Q: Which surface of the target does the binder cover?

A: The target is orange carotenoid protein from cyanobacteria. The binder, a 64-residue minibinder, covers a patch of helices and loops where aromatic and other nonpolar side chains lie among polar and charged ones. Every structure and outcome here comes from prediction, and no affinity is measured.

Q: These are the starting sequences.

Target: MNAISQLENSVLSATQLFKSLSVDDQLALLWYVYTEMGRSITPAAPGAARMQFAEGVLNQIKQMSHSQQLEVMRDLAGKRNTPISRSYGIWSINTKLAFWFELSELMVQGFVAPMPPNYQPSRDVVQVLESIKELDFGQQITVLRNSVANMGVDPFTE

Binder: PSLEIRKYNAMLHLQYAVERDIPLTGEQFEKYKSIFEAYLKENPGDEYVKLHLRELKKHYAAFQ

Here is the predicted structure of the unmutated complex.
Amino acid sequence: MNAISQLENSVLSATQLFKSLSVDDQLALLWYVYTEMGRSITPAAPGAARMQFAEGVLNQIKQMSHSQQLEVMRDLAGKRNTPISRSYGIWSINTKLAFWFELSELMVQGFVAPMPPNYQPSRDVVQVLESIKELDFGQQITVLRNSVANMGVDPFTE
Amino acid sequence: PSLEIRKYNAMLHLQYAVERDIPLTGEQFEKYKSIFEAYLKENPGDEYVKLHLRELKKHYAAFQ
């Protein structure tokens, strides 16, 4: 077997590389994916009603200082047990992905700081970014979905 | 538990139900409504809790 297994291995490999990054490197990678590829990527889901809670969290983040914004993002990626992480943990994968795309748009608009001022990406970040760039569009979406799905804390499974 | 804790738990249960299209019982509806209203009496500018109260009413009504 077969071309399907090889394609799944490429997606699995990129996802595993993402998950091995430090928390700050994961956040940077999501930002770089958005800035280099994000305009062509749309969350596919109908169901605008499900985004209303994520939009509520985004509105709260917009009102925070840059250091507080970064701490929320670190809490999510690092799976710290906070009220925002517990809400995120309940959301569908489509809502989670849409949340990060909307958050990245706020970064472009200047409402959210994407990284600390002196952040320098590790070599691993560059390698993972290049690996994702080699994938087709559907594979890129699948890697992103898998990468953000585990963030936050599911309050009902602990 | 404090009103703050009851508010957070009500918010999580509502979001869980909305995300999964699970109907709430009348007892759950009245409980969460009471908690959000009590919180808003003390915190009248909390837009996020106002959002939850609106979504609670919308969700409950959708299954009637």

How do the two meet?

A: The binder's first helix runs across target residues P83, R86, I90, W91, F53, P155 and F156. In the following loop, binder D21 forms a salt bridge with target R50. The binder's third helix covers target Q52, F53, G56 and Q60. Each round is compared with the working design, the best so far.

Q: The first round changes L to I at position 12. Does that improve binding?

A: Yes, it is a predicted improvement, and I12 enters the working design. In the first helix, leucine touches target R86, I90 and P155. Isoleucine keeps I90 and P155 and trades R86 for F156 in this model. Branching nearer the backbone may suit that nonpolar cluster.

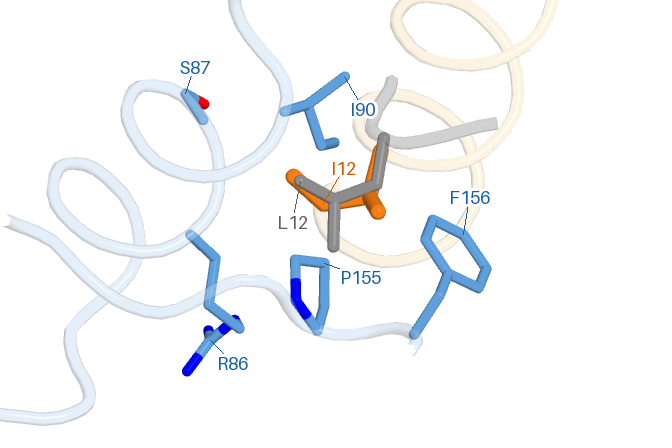
L to I at position 12 near target R86, I90, P155 and F156, with the old side chain gray, the new one orange and target residues blue. Dashes in these pictures mark polar contacts in a single prediction; the text counts only contacts that most of the models share.

Q: Would the binder bind better or worse after Y to H at position 16?

A: Neither, predicted binding is similar, so Y16 stays. Tyrosine spans target I90 and F156, whereas the smaller histidine reaches only F156. Binder Q15 picks up contact with I90, which may compensate.

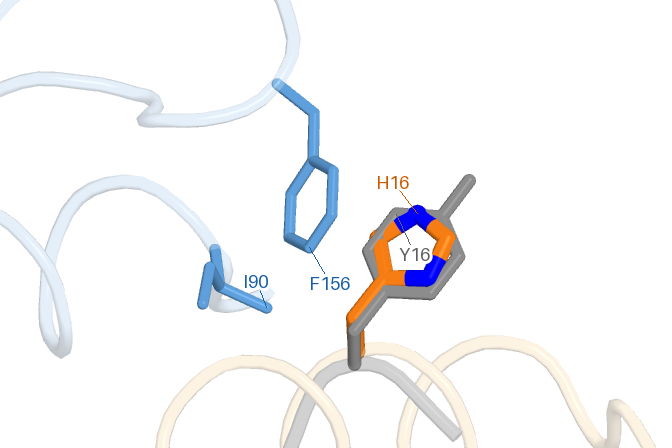
Y to H at position 16, with target I90 and F156.

Q: Does H to Y at position 13 make a better binder than the working design?

A: No, they are predicted to be on par, and H13 is kept. Either ring rests against target F156, so the larger one finds no new partner. Binder Y8 gains a hydrogen bond to target R86, without evident benefit.

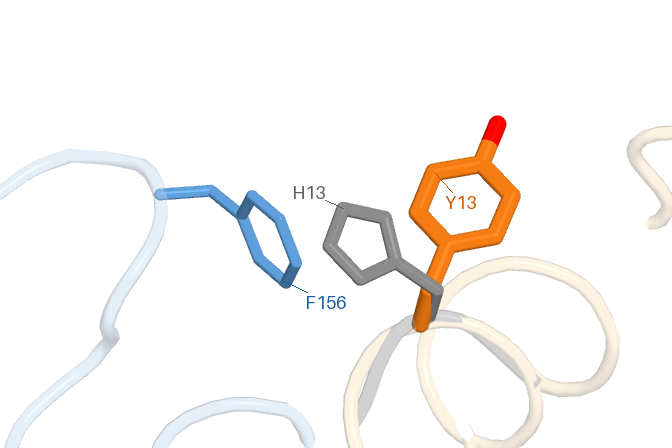
H to Y at position 13, beside target F156.

Q: Is it true that Y to D at position 8 would leave binding unaffected?

A: No, predicted binding rises, and D8 is carried forward. Tyrosine, early in the first helix, leans on target P83. Aspartate preserves that contact and adds a salt bridge to target R86. The complementary charge could help, as could shedding a bulky ring.

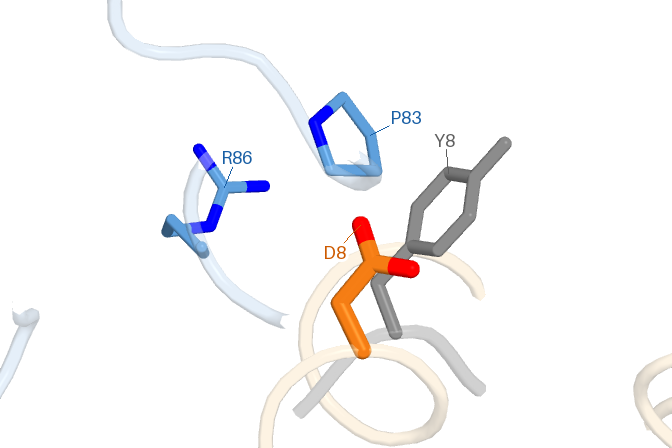
Y to D at position 8, with target P83 and R86.

Q: Is H to Q at position 13 a gain or a loss?

A: Seemingly a wash in the prediction, so the working design stands. Glutamine touches target F156 just as histidine does, suggesting that this contact needs no ring.

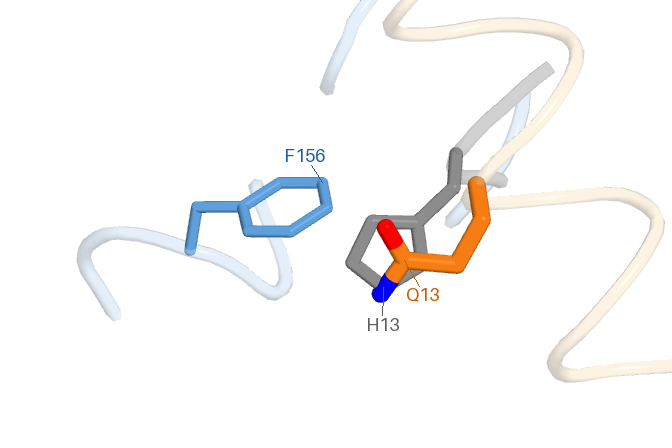
H to Q at position 13, beside target F156.

Q: Does Q to W at position 15 represent an improvement?

A: No, it is a predicted regression and is dropped. In the working design, this first-helix glutamine lies against target F53 and hydrogen-bonds to S87 and W91. Tryptophan touches F53, R86, S87 and I90 but makes neither bond. Binder E19 gains contact with target I90 and S92, while binder D8 slips off P83. The large ring may be nudging the helix out of place.

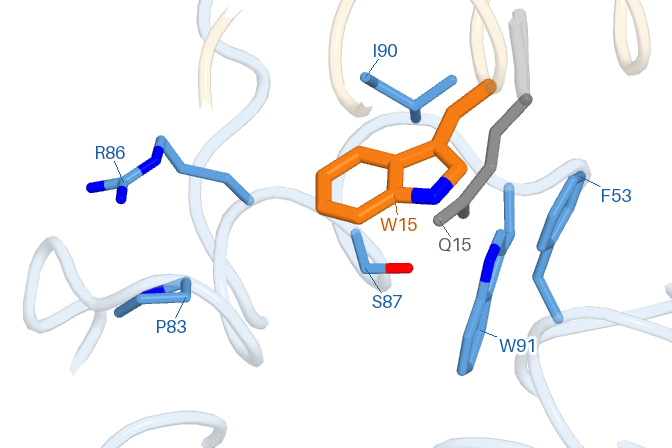
Q to W at position 15, among target F53, R86, S87, I90 and W91.

Q: Is binding better or worse after H to R at position 13?

A: Neither, it is expected to be similar, and histidine remains. Arginine also meets only target F156, and its positive charge finds no partner. The position appears indifferent to quite varied chemistry.

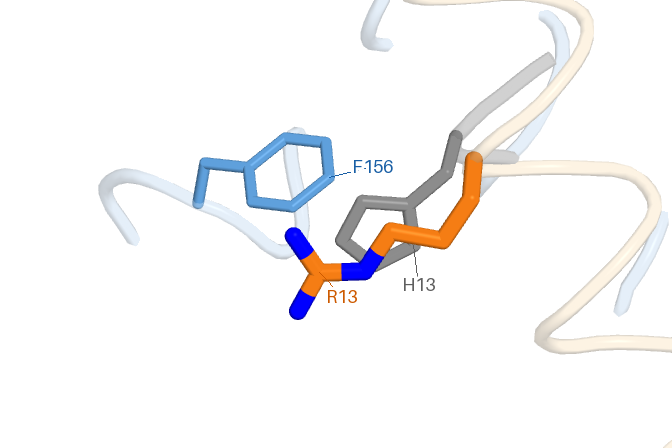
H to R at position 13, beside target F156.

Q: This round pairs V to P at position 18 with E to A at position 19. Is that version the better binder?

A: No, it is predicted to be far poorer, and neither change is kept. Proline retains valine's backbone hydrogen bond to target R50 but loses contact with F53. Glutamate lies against target R50 and W91 and hydrogen-bonds to the S92 backbone, whereas alanine only grazes R50. Proline may also distort the end of the first helix. With both changed together, the blame cannot be divided.

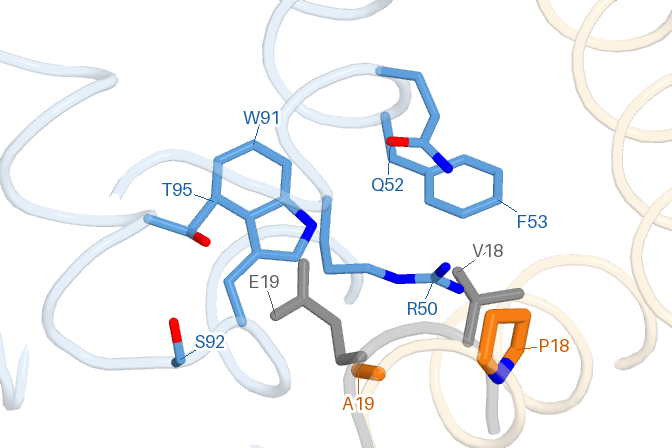
V to P at position 18 and E to A at position 19, near target R50, F53, W91 and S92.

Q: Would E to R at position 55 leave binding unaffected?

A: No, predicted binding drops, so E55 stays. From the third helix, glutamate hydrogen-bonds to target Q52 and nestles against both Q52 and F53. Arginine keeps only F53. Binder Y48 gains contact with F53, including a hydrogen bond to its backbone, but this apparently cannot offset losing Q52 or reversing the charge.

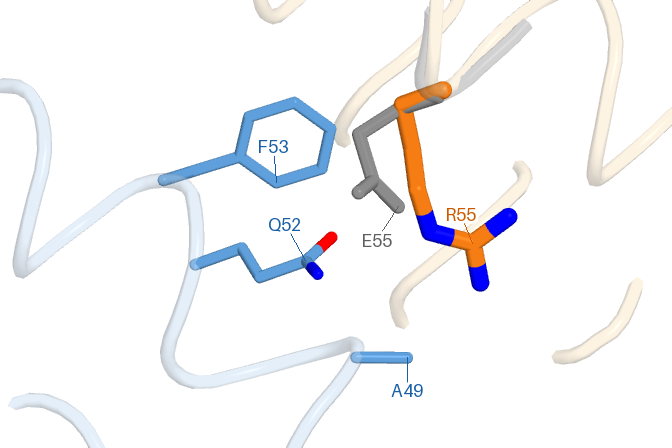
E to R at position 55, with target Q52 and F53.

Q: Is D to I at position 8 a gain or a loss?

A: Neither, by prediction, and D8 remains. Isoleucine keeps target P83 without the salt bridge to R86. Elsewhere, binder E19 gains contact with target I90, and binder Q15 loses its bond to W91. The salt bridge therefore looks dispensable, and aspartate's advantage over tyrosine may owe something to its smaller size.

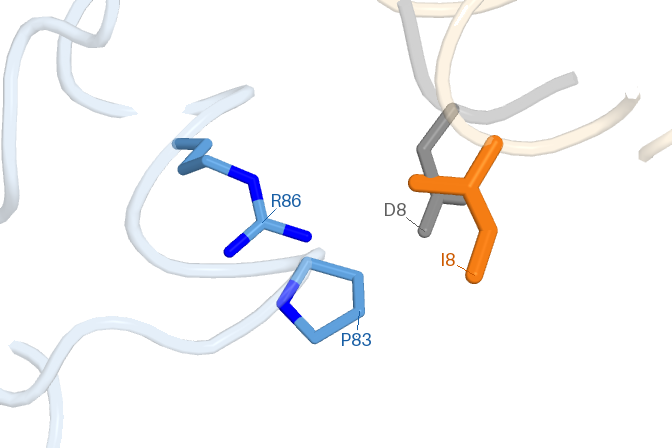
D to I at position 8, with target P83 and R86.

Q: Do I to V at position 12 and E to D at position 55 together improve binding?

A: No, predicted binding is neither better nor worse, and neither is adopted. Valine matches the contacts isoleucine now makes, with target R86, I90 and F156. Aspartate keeps the hydrogen bond to target Q52 and the contacts with Q52 and F53, and binder Y48 again engages F53. Both shorter side chains preserve the original chemistry, which probably explains the tolerance.

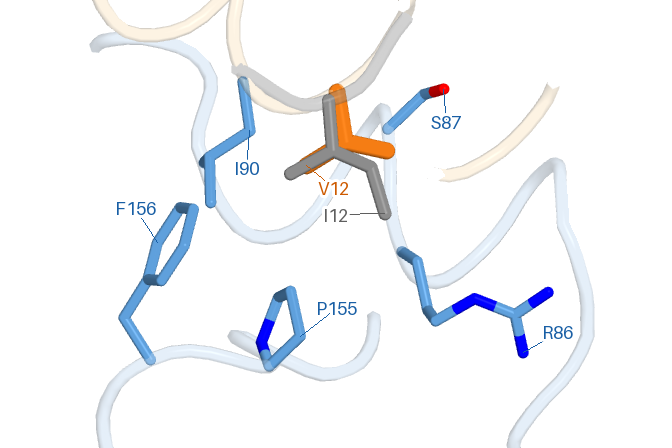
I to V at position 12, near target R86, I90 and F156.

Q: Would the binder do better or worse after Q to F at position 15?

A: Much worse in the prediction, so Q15 is retained. Phenylalanine touches target F53, I90 and W91 but cannot make glutamine's hydrogen bonds to S87 and W91. Binder E19 gains a salt bridge and a backbone hydrogen bond with target R50, yet binder R20 loses its bond to the I90 backbone and binder E55 lets go of Q52. As with tryptophan, an aromatic ring here seems to disturb the wider interface.

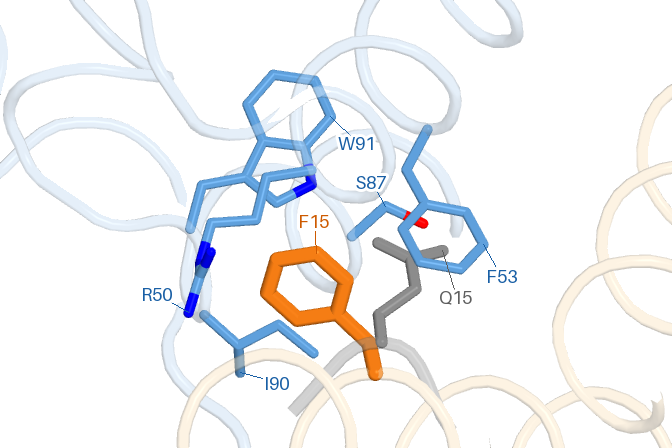
Q to F at position 15, among target F53, S87, I90 and W91.

Q: Does E to Q at position 55 give a better binder than the working design?

A: No, a poorer one is predicted, and the change is dropped. Glutamine is nearly glutamate's shape, yet it loses target Q52 and keeps only F53. Binder E19 adds a backbone hydrogen bond to target R50, to no avail. Since aspartate holds Q52 too, an acidic group seems well suited here.

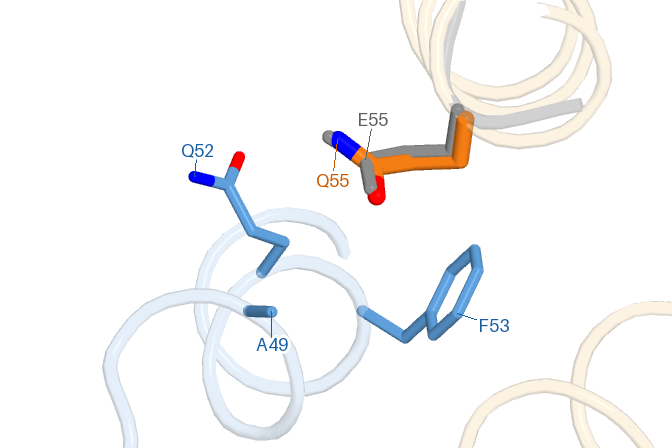
E to Q at position 55, with target Q52 and F53.

Q: Is it true that Y to S at position 48, with E to H at position 55, leaves binding unaffected?

A: No, computed binding falls, and both are set aside. The third-helix tyrosine covers target G56, V57 and Q60, while serine only brushes Q60. Histidine keeps glutamate's contacts, including the hydrogen bond to target Q52. Binder D8, Q15 and L51 also lose their links to target P83, W91 and F53, respectively. Removing the ring is a plausible cause, but histidine's share is not isolated.

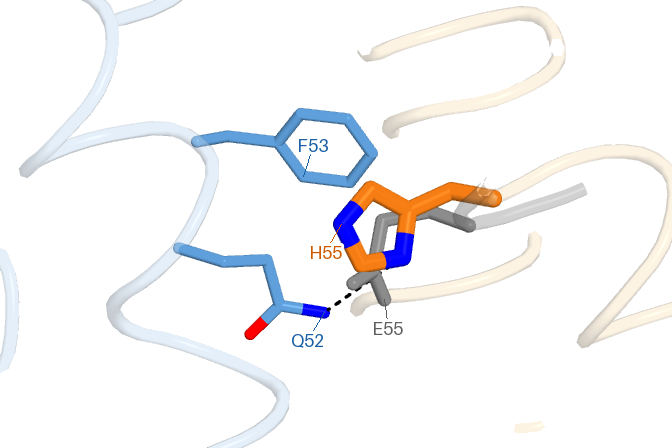
E to H at position 55, with target Q52 and F53.

Q: Is E to Y at position 19, together with Y to F at position 48, a gain or a loss?

A: The prediction suggests a wash, so the working design is unchanged. Tyrosine at 19 keeps target R50 and W91, adds I90, and replaces the hydrogen bond to S92 with bonds to W91 and the R50 backbone. Binder Q15 and R20 lose their bonds to target W91 and I90, perhaps cancelling those gains. Phenylalanine at 48 still covers target G56, V57 and Q60, so the hydroxyl looks unnecessary.

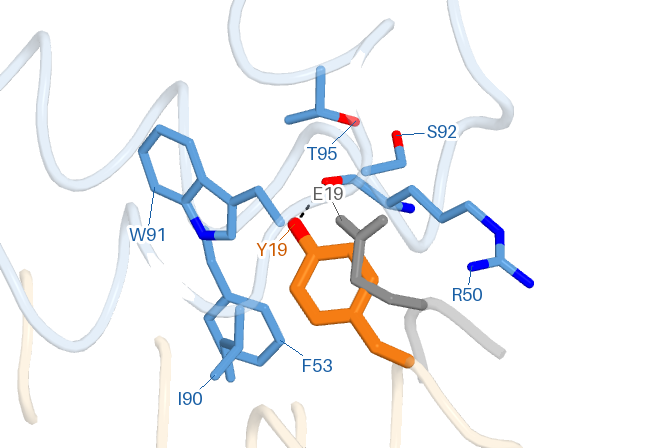
E to Y at position 19, near target R50, I90, W91 and S92.

Q: Do Q to I at position 15 and Y to K at position 16 represent an improvement?

A: Yes, a predicted improvement, and both join the working design. Isoleucine gives up glutamine's hydrogen bonds and fits against target F53, S87 and I90. Lysine keeps tyrosine's contact with target F156. Binder R20 trades its bond to the I90 backbone for a salt bridge with target D154, while binder I12 and L51 lose touch with target R86 and F53. A compact nonpolar group may fit at 15 where rings do not, though neither change can be credited alone.

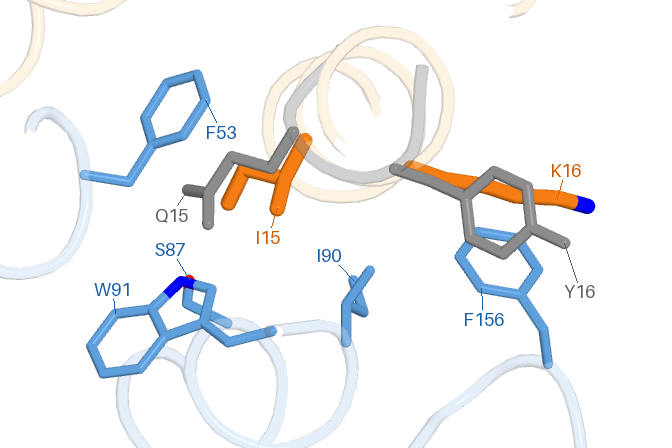
Q to I at position 15 and Y to K at position 16, with target F53, S87, I90 and F156.

Q: Would binding be better or worse after D to T at position 21?

A: Far worse, as predicted, and D21 stays. This loop aspartate forms a salt bridge with target R50, which neutral threonine cannot do. The variant has no reliably modelled position on the target, so its contacts are unknown. The charge pair may anchor the binder, or aspartate may help shape the loop.

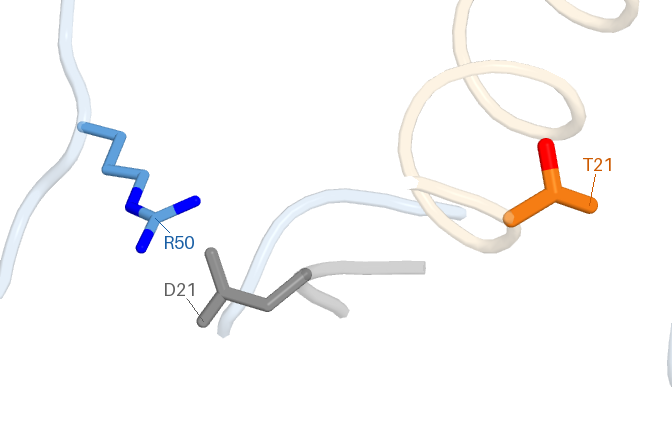
D to T at position 21 near target R50, with the variant laid onto the earlier design's pose.

Q: Which design is best overall?

A: The one carrying D8, I12, I15 and K16. It is predicted to bind far better than the start, with a confidently modelled interface. In that model D8 touches target P83 but shows no salt bridge to R86.

Final binder: PSLEIRKDNAMIHLIKAVERDIPLTGEQFEKYKSIFEAYLKENPGDEYVKLHLRELKKHYAAFQ

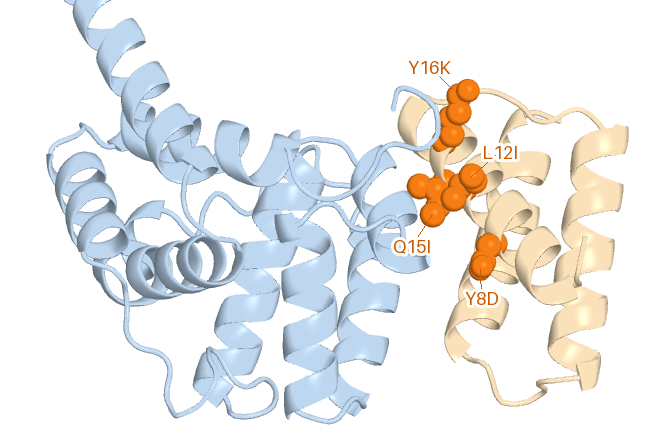
The whole final complex, with the target pale blue, the binder pale orange and the side chains that differ from the start as orange spheres.

Q: What does this target want from a binder?

A: The predictions favor compact, branched nonpolar side chains at binder positions 12 and 15, against the target's I90, F156 and F53, with I15 supported only in combination with K16. They favor acids at 21, facing target R50, and at 55, facing Q52. A ring at 48 appears useful over target G56, V57 and Q60, as do V18 against F53 and a sizeable side chain at 19 against W91, though that evidence comes from paired changes. Position 8 accepts aspartate or isoleucine, and 13 is permissive.

They disfavor aromatic rings at 15, threonine at 21, arginine or glutamine at 55, proline at 18 with alanine at 19, and serine at 48 with histidine at 55.